Researcher: The target is a DUF1641 domain-containing protein from Chloroflexota.

Target sequence: MTNQEALKLIRQILKAPDDEALEKIVTLNLPAIDGTFFSVLNQSVQQLRREDKPEIAEALESLGDRMLRMKTLI

Starting nanobody (VHH), numbered sequentially along the chain: QLQLVESGGGLVQAGGSLRLSCTASGSAVAMGWFRQGPGKEREFVASILGLDDSTYYVDSVKGRFTISRDNAKNTLYLQMNSLKSEDTAVYYCAAKTPGPGWFYQHWGKGTRVTVSS

Here is the predicted structure of the unmutated complex.
């Protein structure tokens, strides 16, 4: 995927109202989730820390860990 | 603990305007407004993301409602213009924070909006 597609997917995930919606979004996009996605996610984490938003940065890190675990079934 | 307190609800005539406020004592992955009309399920109205302040709206309120946040005051706003009778509901402020599960964990008690025609 592209950097722009990765950021759009991150926003869709952050917008998700519950775990069911989150799992649907991730599962639907799982074949397209690649190294570019995790790179953009990590860049977002670093930007949030620079903006002094560590709690949101931790949420994105935990999301990344969860998605990496889901990806291991490919 | 994130605590959410809504205010600004009331009775307003159709075509009128109202601004809801929600004070929050922390940061959130996302914050939003939800509403529950008489005999209906709770529905999404609007949200704003902690990442970059991106905003999202249900189609029925686009162009009429504006969600915004004042980070200095830790306050979420919903500006409601061109109100219609179908906007009559209890409006809830909600926040999604880090933790087990991915959902809006924190909810205010709600503020009632009644639109008379």
């Amino acid at each position: 995927m592209t950097n722009q597609e990765a950021l759009k997917l991150i926003r869709q995930i952050l917008k998700a109202p519950d775990d069911e919606a989150l799992e649907k979004i991730v599962t639907l996009n799982l074949p397209a989730i690649d190294g570019t996605f995790f790179s953009v996610l990590n860049q977002s984490v670093q930007q949030l820390r620079r903006e002094d938003k560590p709690e949101i940065a931790e949420a994105l890190e935990s999301l990344g860990d969860r998605m990496l675990r889901m990806k291991t079934l490919i | 603990q994130l605590q959410l307190v809504e205010s600004g609800g009331g009775l307003v005539q159709a075509g009128g305007s109202l601004r809801l406020s929600c004070t929050a004592s922390g940061s959130a992955v996302a914050m939003g407004w939800f509403r529950q009309g008489p005999g209906k399920e709770r529905e999404f109205v609007a949200s704003i993301l902690g990442l970059d302040d991106s905003t999202y709206y249900v189609d029925s309120v686009k162009g009429r409602f504006t969600i915004s946040r004042d980070n200095a005051k830790n306050t979420l706003y919903l500006q409601m213009n061109s109100l219609k009778s179908e906007d009559t509901a209890v409006y809830y402020c909600a926040a999604k924070t880090p933790g087990p599960g991915w959902f809006y964990q924190h909810w205010g008690k709600g503020t009632r909006v009644t639109v008379s025609s």

Modeller: All structures and binding effects here are computed estimates that only experiments could confirm.

Researcher: What happens when the nanobody takes K96Q and W102V?

Modeller: Predicted affinity falls far below that of the starting design, which remains the reference, meaning the best design so far. The binder's Lys96 hydrogen-bonds to the target backbone at Leu14 and Ala16, while its Trp102 nestles among target residues Ile13, Leu14, Ala16, Asp19 and Leu22. The mutant has no reliable binding pose, and either substitution could be responsible.

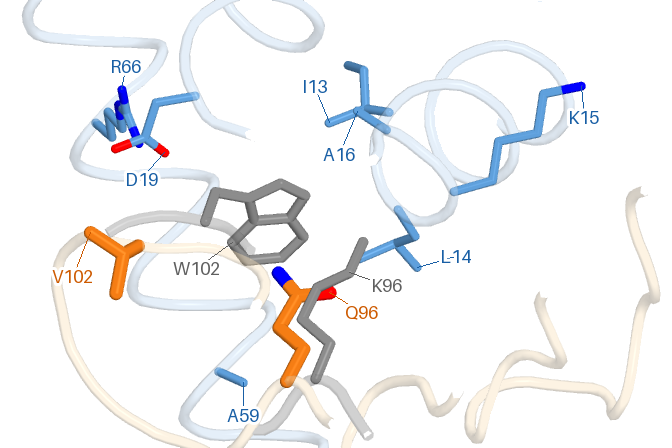
W102V and K96Q, with old side chains in gray, new ones in orange and target residues, including Ile13, Leu14, Ala16 and Asp19, in blue. Each close-up shows one of several predicted models, with close polar atoms joined by dashes; the text follows the consensus of the predictions, so the two can differ.

Researcher: What about L49Y with G101N?

Modeller: That mutant ranks far lower. The binder's Leu49 rests against the target's Arg11, Leu14 and Lys15, and its Gly101 grazes target Asp19. Larger side chains may crowd these spots, but the mutant's placement is too uncertain to tell.

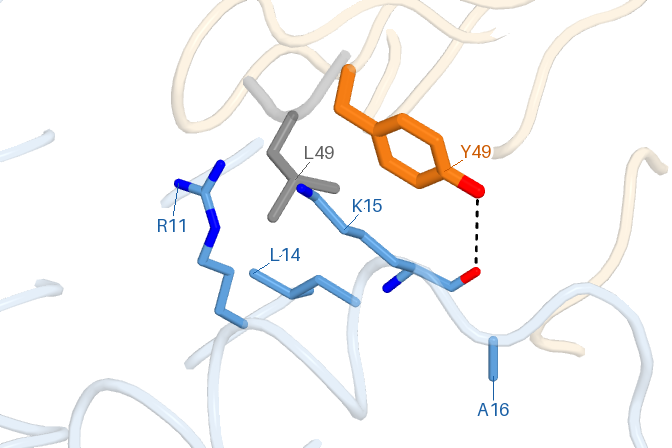
L49Y beside target residues Arg11, Leu14, Lys15 and Ala16.

Researcher: And W102R alone?

Modeller: Predicted affinity falls steeply, and no dependable pose remains. Tryptophan offers a broad ring to the target's Ile13, Leu14 and Leu22, plus a hydrogen bond to the Ile13 backbone. Arginine can also donate hydrogen bonds, but its flexible, charged side chain probably suits this largely nonpolar patch poorly.

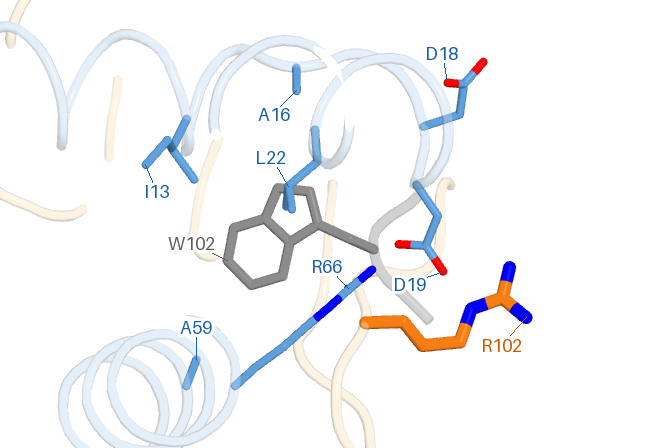
W102R with target residues including Ile13, Ala16, Asp19 and Leu22.

Researcher: How do P98K and F103K fare?

Modeller: Predicted affinity is higher, so this mutant becomes the reference. The binder's Pro98 lies against target Glu55 and Ala59; lysine keeps the Ala59 contact and forms a salt bridge with target Glu58. At binder position 103, phenylalanine leans on target Asp18, whereas lysine only brushes it and Pro17. Positive charge plausibly suits both acidic neighbourhoods, though the two effects cannot be separated here.

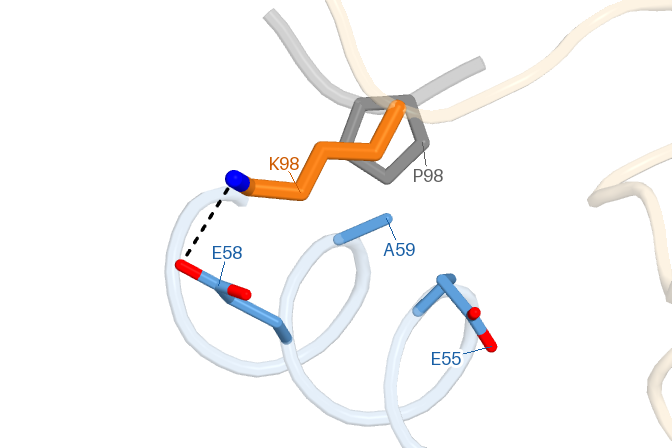
P98K beside target residues Glu55, Glu58 and Ala59.

Researcher: From there, what do G50L and K98M do?

Modeller: The mutant ranks far lower and has no trustworthy pose. In the reference, the binder's Gly50 backbone hydrogen-bonds to target Lys53, and its Lys98 pairs with target Glu58. Methionine cannot form that salt bridge, which may contribute, but the substitutions arrive together.

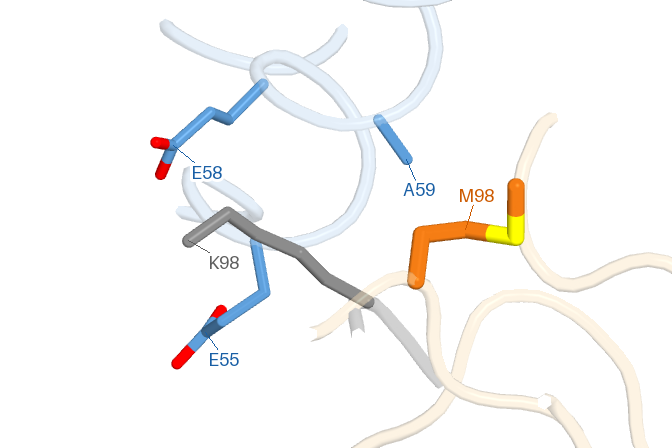
K98M, overlaid on the reference pose, near target residues Glu55, Glu58 and Ala59.

Researcher: What about S47R, S54T and Y104M?

Modeller: Predicted affinity is much lower. The binder's Ser54 hydrogen-bonds to target Arg11, its Tyr104 skims target Pro17, and its Ser47 makes no lasting contact. A new arginine might be repelled by the target's Arg11 and Lys15, although without a credible pose that is conjecture.

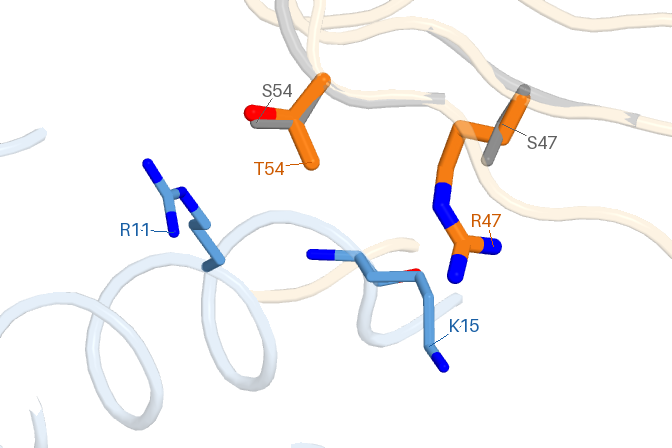
S47R and S54T, overlaid on the reference pose, near target residues Arg11 and Lys15.

Researcher: Suppose the substitutions are A28G, G50L and Q105G.

Modeller: Predicted affinity rises, and all three enter the reference. The binder's Leu50 keeps the backbone hydrogen bond to target Lys53 and adds nonpolar contact with target Ile56. Binder position 28 stays marginal, and 105 still has no steady partner. The binder's Val29, Leu49 and Asn71 gain contacts with target Ile56, Lys15 and Lys53 respectively, while its Leu51 leaves target Leu48. Better coverage of Ile56 may explain the rise, but G50L also appears in a much lower-ranked mutant and cannot take the credit alone.

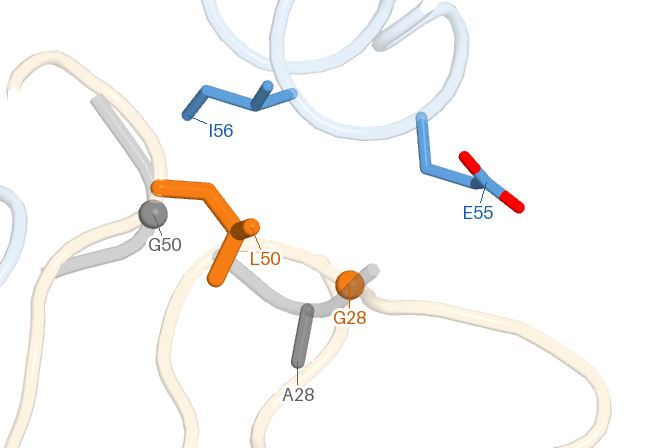
G50L and A28G beside target residues Glu55 and Ile56.

Researcher: How does a mutant with L51T, K98Y and W102F compare?

Modeller: It ranks far lower, with no convincing placement. The reference's Leu51 meets target Ile10 and Leu14, its Lys98 bonds with target Glu58 and Ser62, and its Trp102 hydrogen-bonds to the target's Ile13 backbone. Threonine offers less nonpolar surface, tyrosine lacks the charge and phenylalanine lacks the ring NH, so any of them could matter.

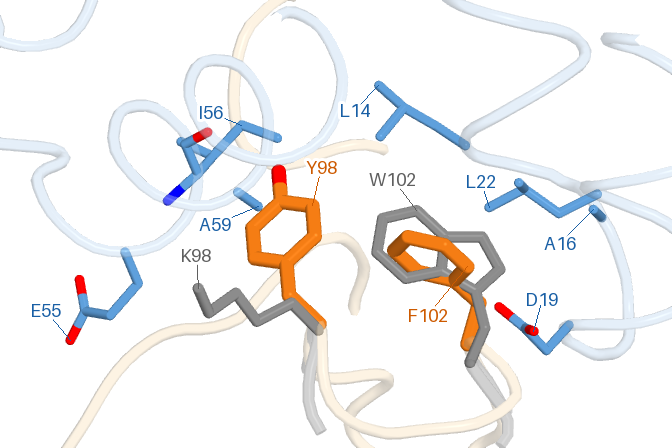
W102F and K98Y, overlaid on the reference pose, with target residues including Leu14, Leu22, Glu55 and Ala59.

Researcher: And S27H with V29F?

Modeller: Predicted affinity falls sharply. The binder's Ser27 hydrogen-bonds to target Glu55, and its Val29 sits against target Ile56. Rings may be too bulky so close to that helix, though the mutant yields no reliable pose to show it.

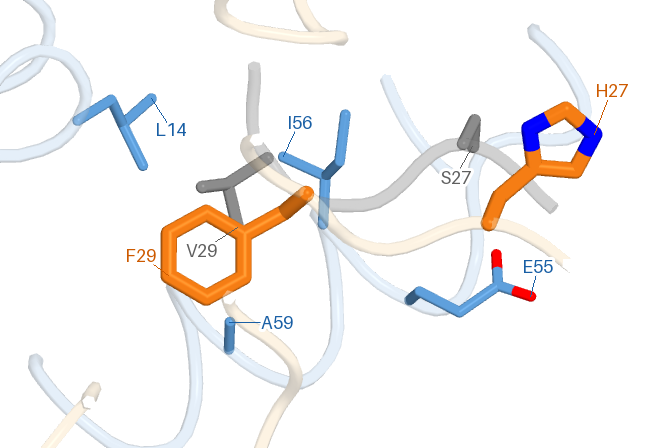
V29F and S27H near target residues Leu14, Glu55, Ile56 and Ala59.

Researcher: What comes of L50F and S54G?

Modeller: This pair ranks much lower. Like leucine, the binder's Phe50 touches target Ile56 and keeps the backbone bond to target Lys53, while S54G removes only a faint contact with target Arg11. The binder's Asn71 loses its contact with Lys53, but its Leu51 and Trp102 gain target Leu48 and Ala59 respectively. These contacts do not explain so large a fall.

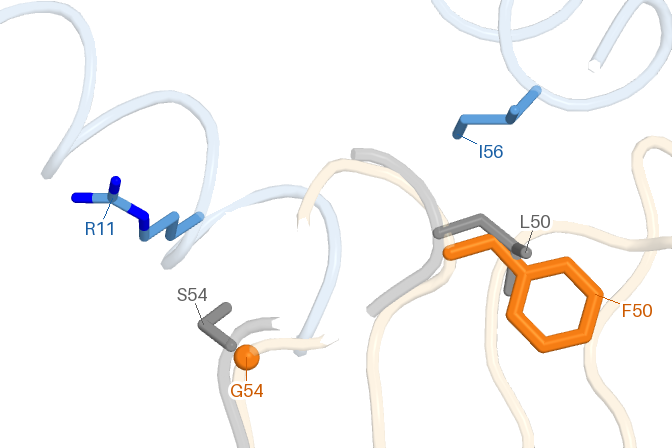
L50F and S54G with target residues Arg11 and Ile56.

Researcher: What about G28P, V29M and W102R together?

Modeller: Predicted affinity is far lower, and the pose is unresolved. The binder's Gly28 and Val29 lie by target Ile56, where a rigid proline or longer methionine might fit badly. W102R, which removes the ring from target Leu14 and Leu22, is damaging alone in the starting design and may suffice here.

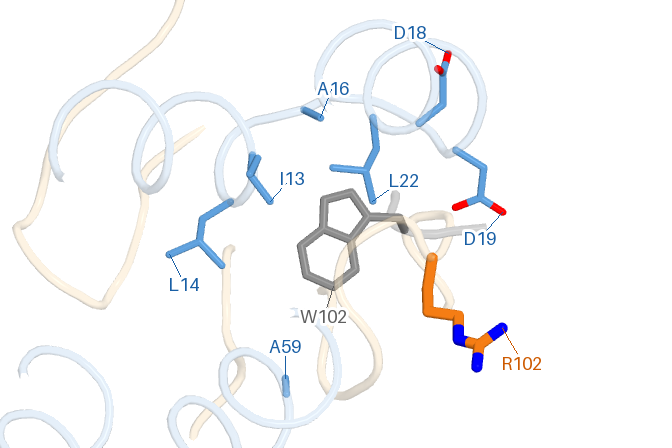
W102R among target residues including Ile13, Leu14, Asp19 and Leu22.

Researcher: And G28W with D53E?

Modeller: The mutant ranks far below the reference and cannot be placed reliably. The binder's Gly28 only grazes target Glu55 and Ile56, as its Asp53 does target Lys53. With so little contact to lose, crowding by tryptophan is a reasonable but unproven explanation.

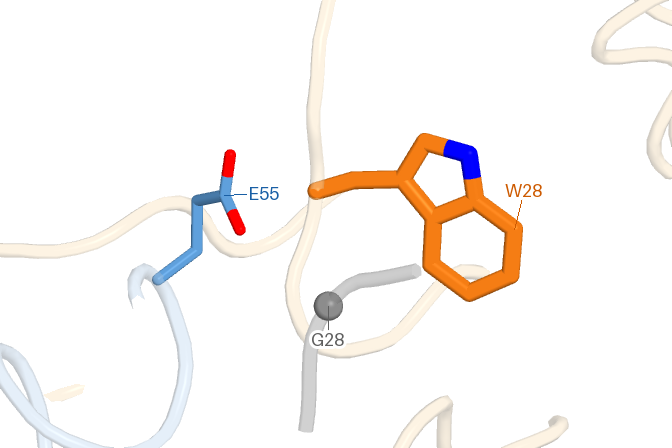
G28W beside target residue Glu55.

Researcher: How about S54W and W102V?

Modeller: Predicted affinity falls a long way, again without a settled pose. Valine cannot reproduce the hydrogen bond from binder Trp102 to the target's Ile13 backbone, and probably covers less of target Leu14 and Leu22. Extra bulk at binder position 54, beside target Arg11, may also contribute.

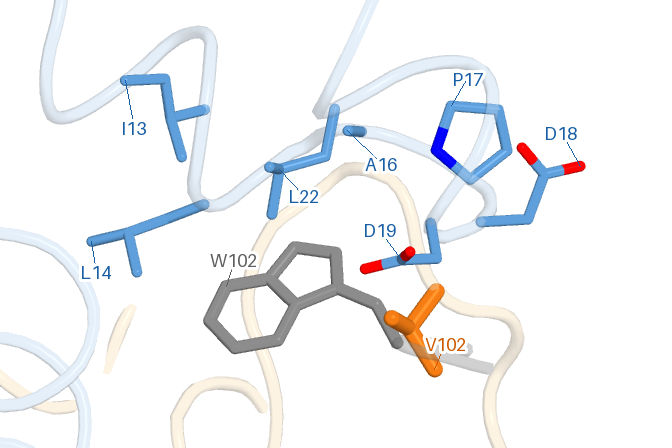
W102V, overlaid on the reference pose, with target residues including Ile13, Leu14, Ala16 and Leu22.

Researcher: What does P100S do by itself?

Modeller: It ranks higher and is carried into the reference. Neither proline nor serine steadily touches the target, so the effect looks indirect. The backbones of binder Ser27 and Gly28 gain hydrogen bonds to target Glu55, and binder Val29 reaches target Leu14. Meanwhile, the binder's Trp102 gives up its bond to target Ile13 and its contacts with target Leu14 and Ala16. Removing proline's backbone constraint may let the loop, and the nanobody with it, settle differently.

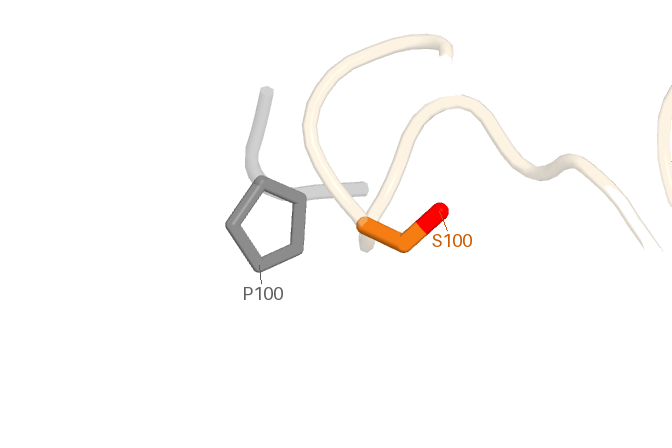
P100S, with no target residue close enough to be drawn.

Researcher: What follows from L50G, L51I and G105N?

Modeller: Predicted affinity is much lower. Glycine at binder position 50 loses the backbone bond to target Lys53 and the close fit against Lys53 and Ile56. The binder's Ile51 keeps target Leu14 but misses Ile10, and its Asn105 finds no steady partner. Hydrogen bonds to target Glu55 and the salt bridge from binder Asp53 to target Lys53 also disappear, suggesting that poorer packing loosens neighbouring polar contacts.

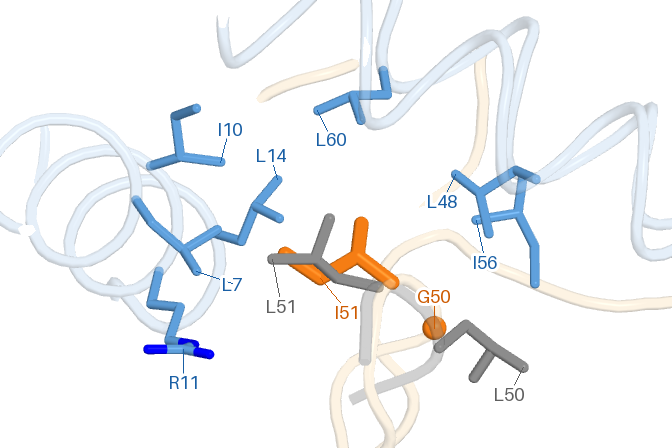
L51I and L50G with target residues including Ile10, Leu14, Leu48 and Ile56.

Researcher: And the single substitution K103F?

Modeller: Predicted affinity falls steeply. Both side chains lie against target Asp18, so the likely difference is lysine's positive charge near that acidic residue. Other contacts shift too: the binder's Asp53 loses its salt bridge, and its Lys98 trades a hydrogen bond with target Ser62 for a salt bridge with target Glu58. This mutant isolates the value of the binder's Lys103.

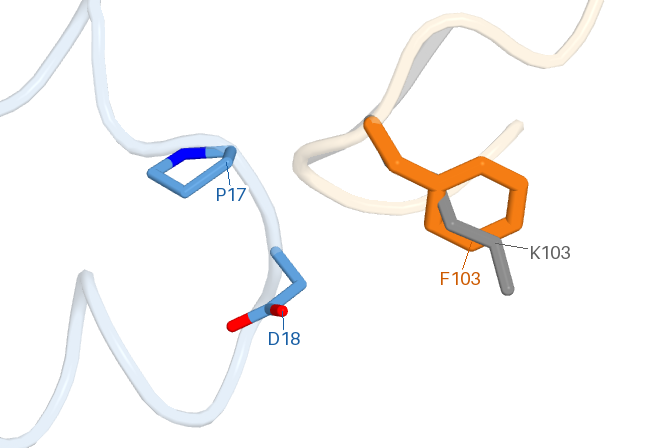
K103F beside target residues Pro17 and Asp18.

Researcher: What about L50G, K98F and G105N?

Modeller: That combination ranks far lower. The binder's Phe98 still touches target Ala59 and Ser62 but lacks lysine's hydrogen bond to the serine. Its Gly50 again keeps only glancing contacts, its Asn105 has no stable ones, and its Ser27 and Gly28 lose their bonds to target Glu55. Both mutants containing L50G fare poorly, which casts suspicion on it, although they also share G105N.

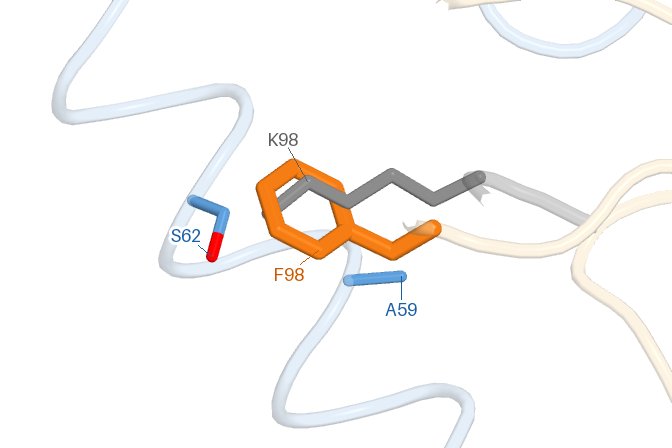
K98F beside target residues Ala59 and Ser62.

Researcher: How do L51F, K98F and K103R fare?

Modeller: Predicted affinity is lower, though the fall is less severe. The binder's Phe51 extends beyond target Ile10 and Leu14 to Leu7, Arg11, Ser44 and Leu60, and its Arg103 forms a salt bridge with target Asp18. However, its Phe98 lacks the bond to target Ser62, and its Trp102 shifts from target Ala59 and Leu63 toward Leu14 and Asp18. Added contacts need not raise predicted affinity, and the costly substitution cannot be singled out.

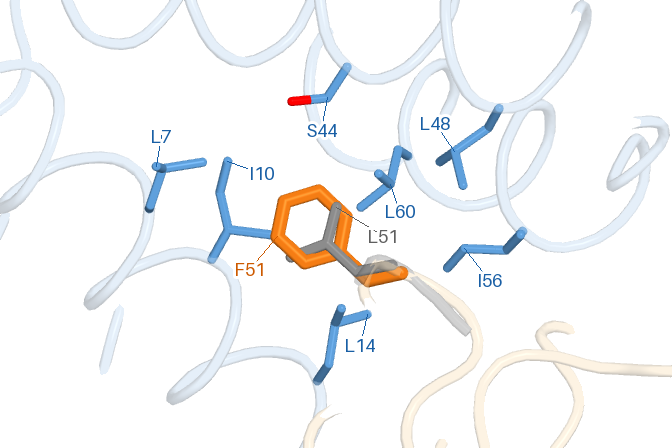
L51F among target residues including Leu7, Ile10, Leu14, Ser44 and Leu60.

Researcher: Which design ranks highest overall?

Modeller: The one carrying A28G, G50L, P98K, P100S, F103K and Q105G. Its predicted affinity is far higher than the starting design's, and its interface is modelled with confidence.

Final sequence: QLQLVESGGGLVQAGGSLRLSCTASGSGVAMGWFRQGPGKEREFVASILLLDDSTYYVDSVKGRFTISRDNAKNTLYLQMNSLKSEDTAVYYCAAKTKGSGWKYGHWGKGTRVTVSS

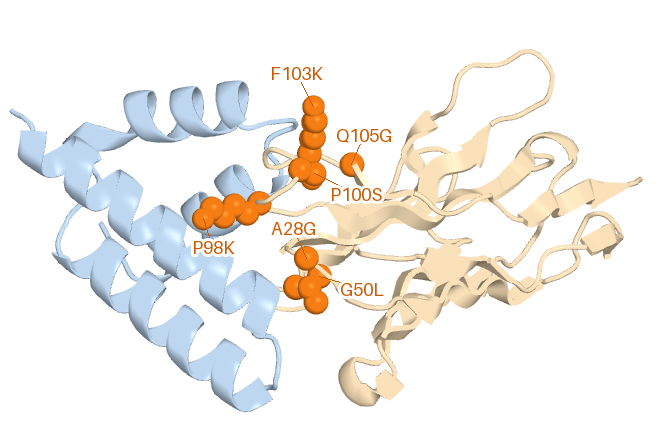
The whole final complex, with the target in pale blue, the binder in pale orange and side chains that differ from the start as orange spheres.

Researcher: What does this target want from a binder?

Modeller: The predictions favor a nonpolar centre edged by matching charges. The binder's Val29, Leu49, Leu50 and Leu51 supply medium-sized aliphatic side chains that together cover target Ile10, Leu14 and Ile56. Its Trp102 spreads a large ring across target Asp19, Leu22, Ala59 and Leu63, and every mutant replacing it ranks far lower.

Around that centre, the binder's Asp52 and Asp53 pair with target Arg11 and Lys53. Lysine is favored at binder position 103, beside target Asp18. With less direct evidence, it also suits position 96, bonding to the target's Leu14 and Ala16 backbone, and position 98, bonding to target Ser62. Small residues at binder positions 27 and 28 hydrogen-bond to target Glu55, and serine outranks proline at binder position 100 without a steady contact of its own.

The clearest things to avoid in the binder are arginine at 102 and phenylalanine at 103. Combined substitutions also argue, more tentatively, against bulky rings at 27 to 29, glycine or phenylalanine at 50, and uncharged replacements at 98.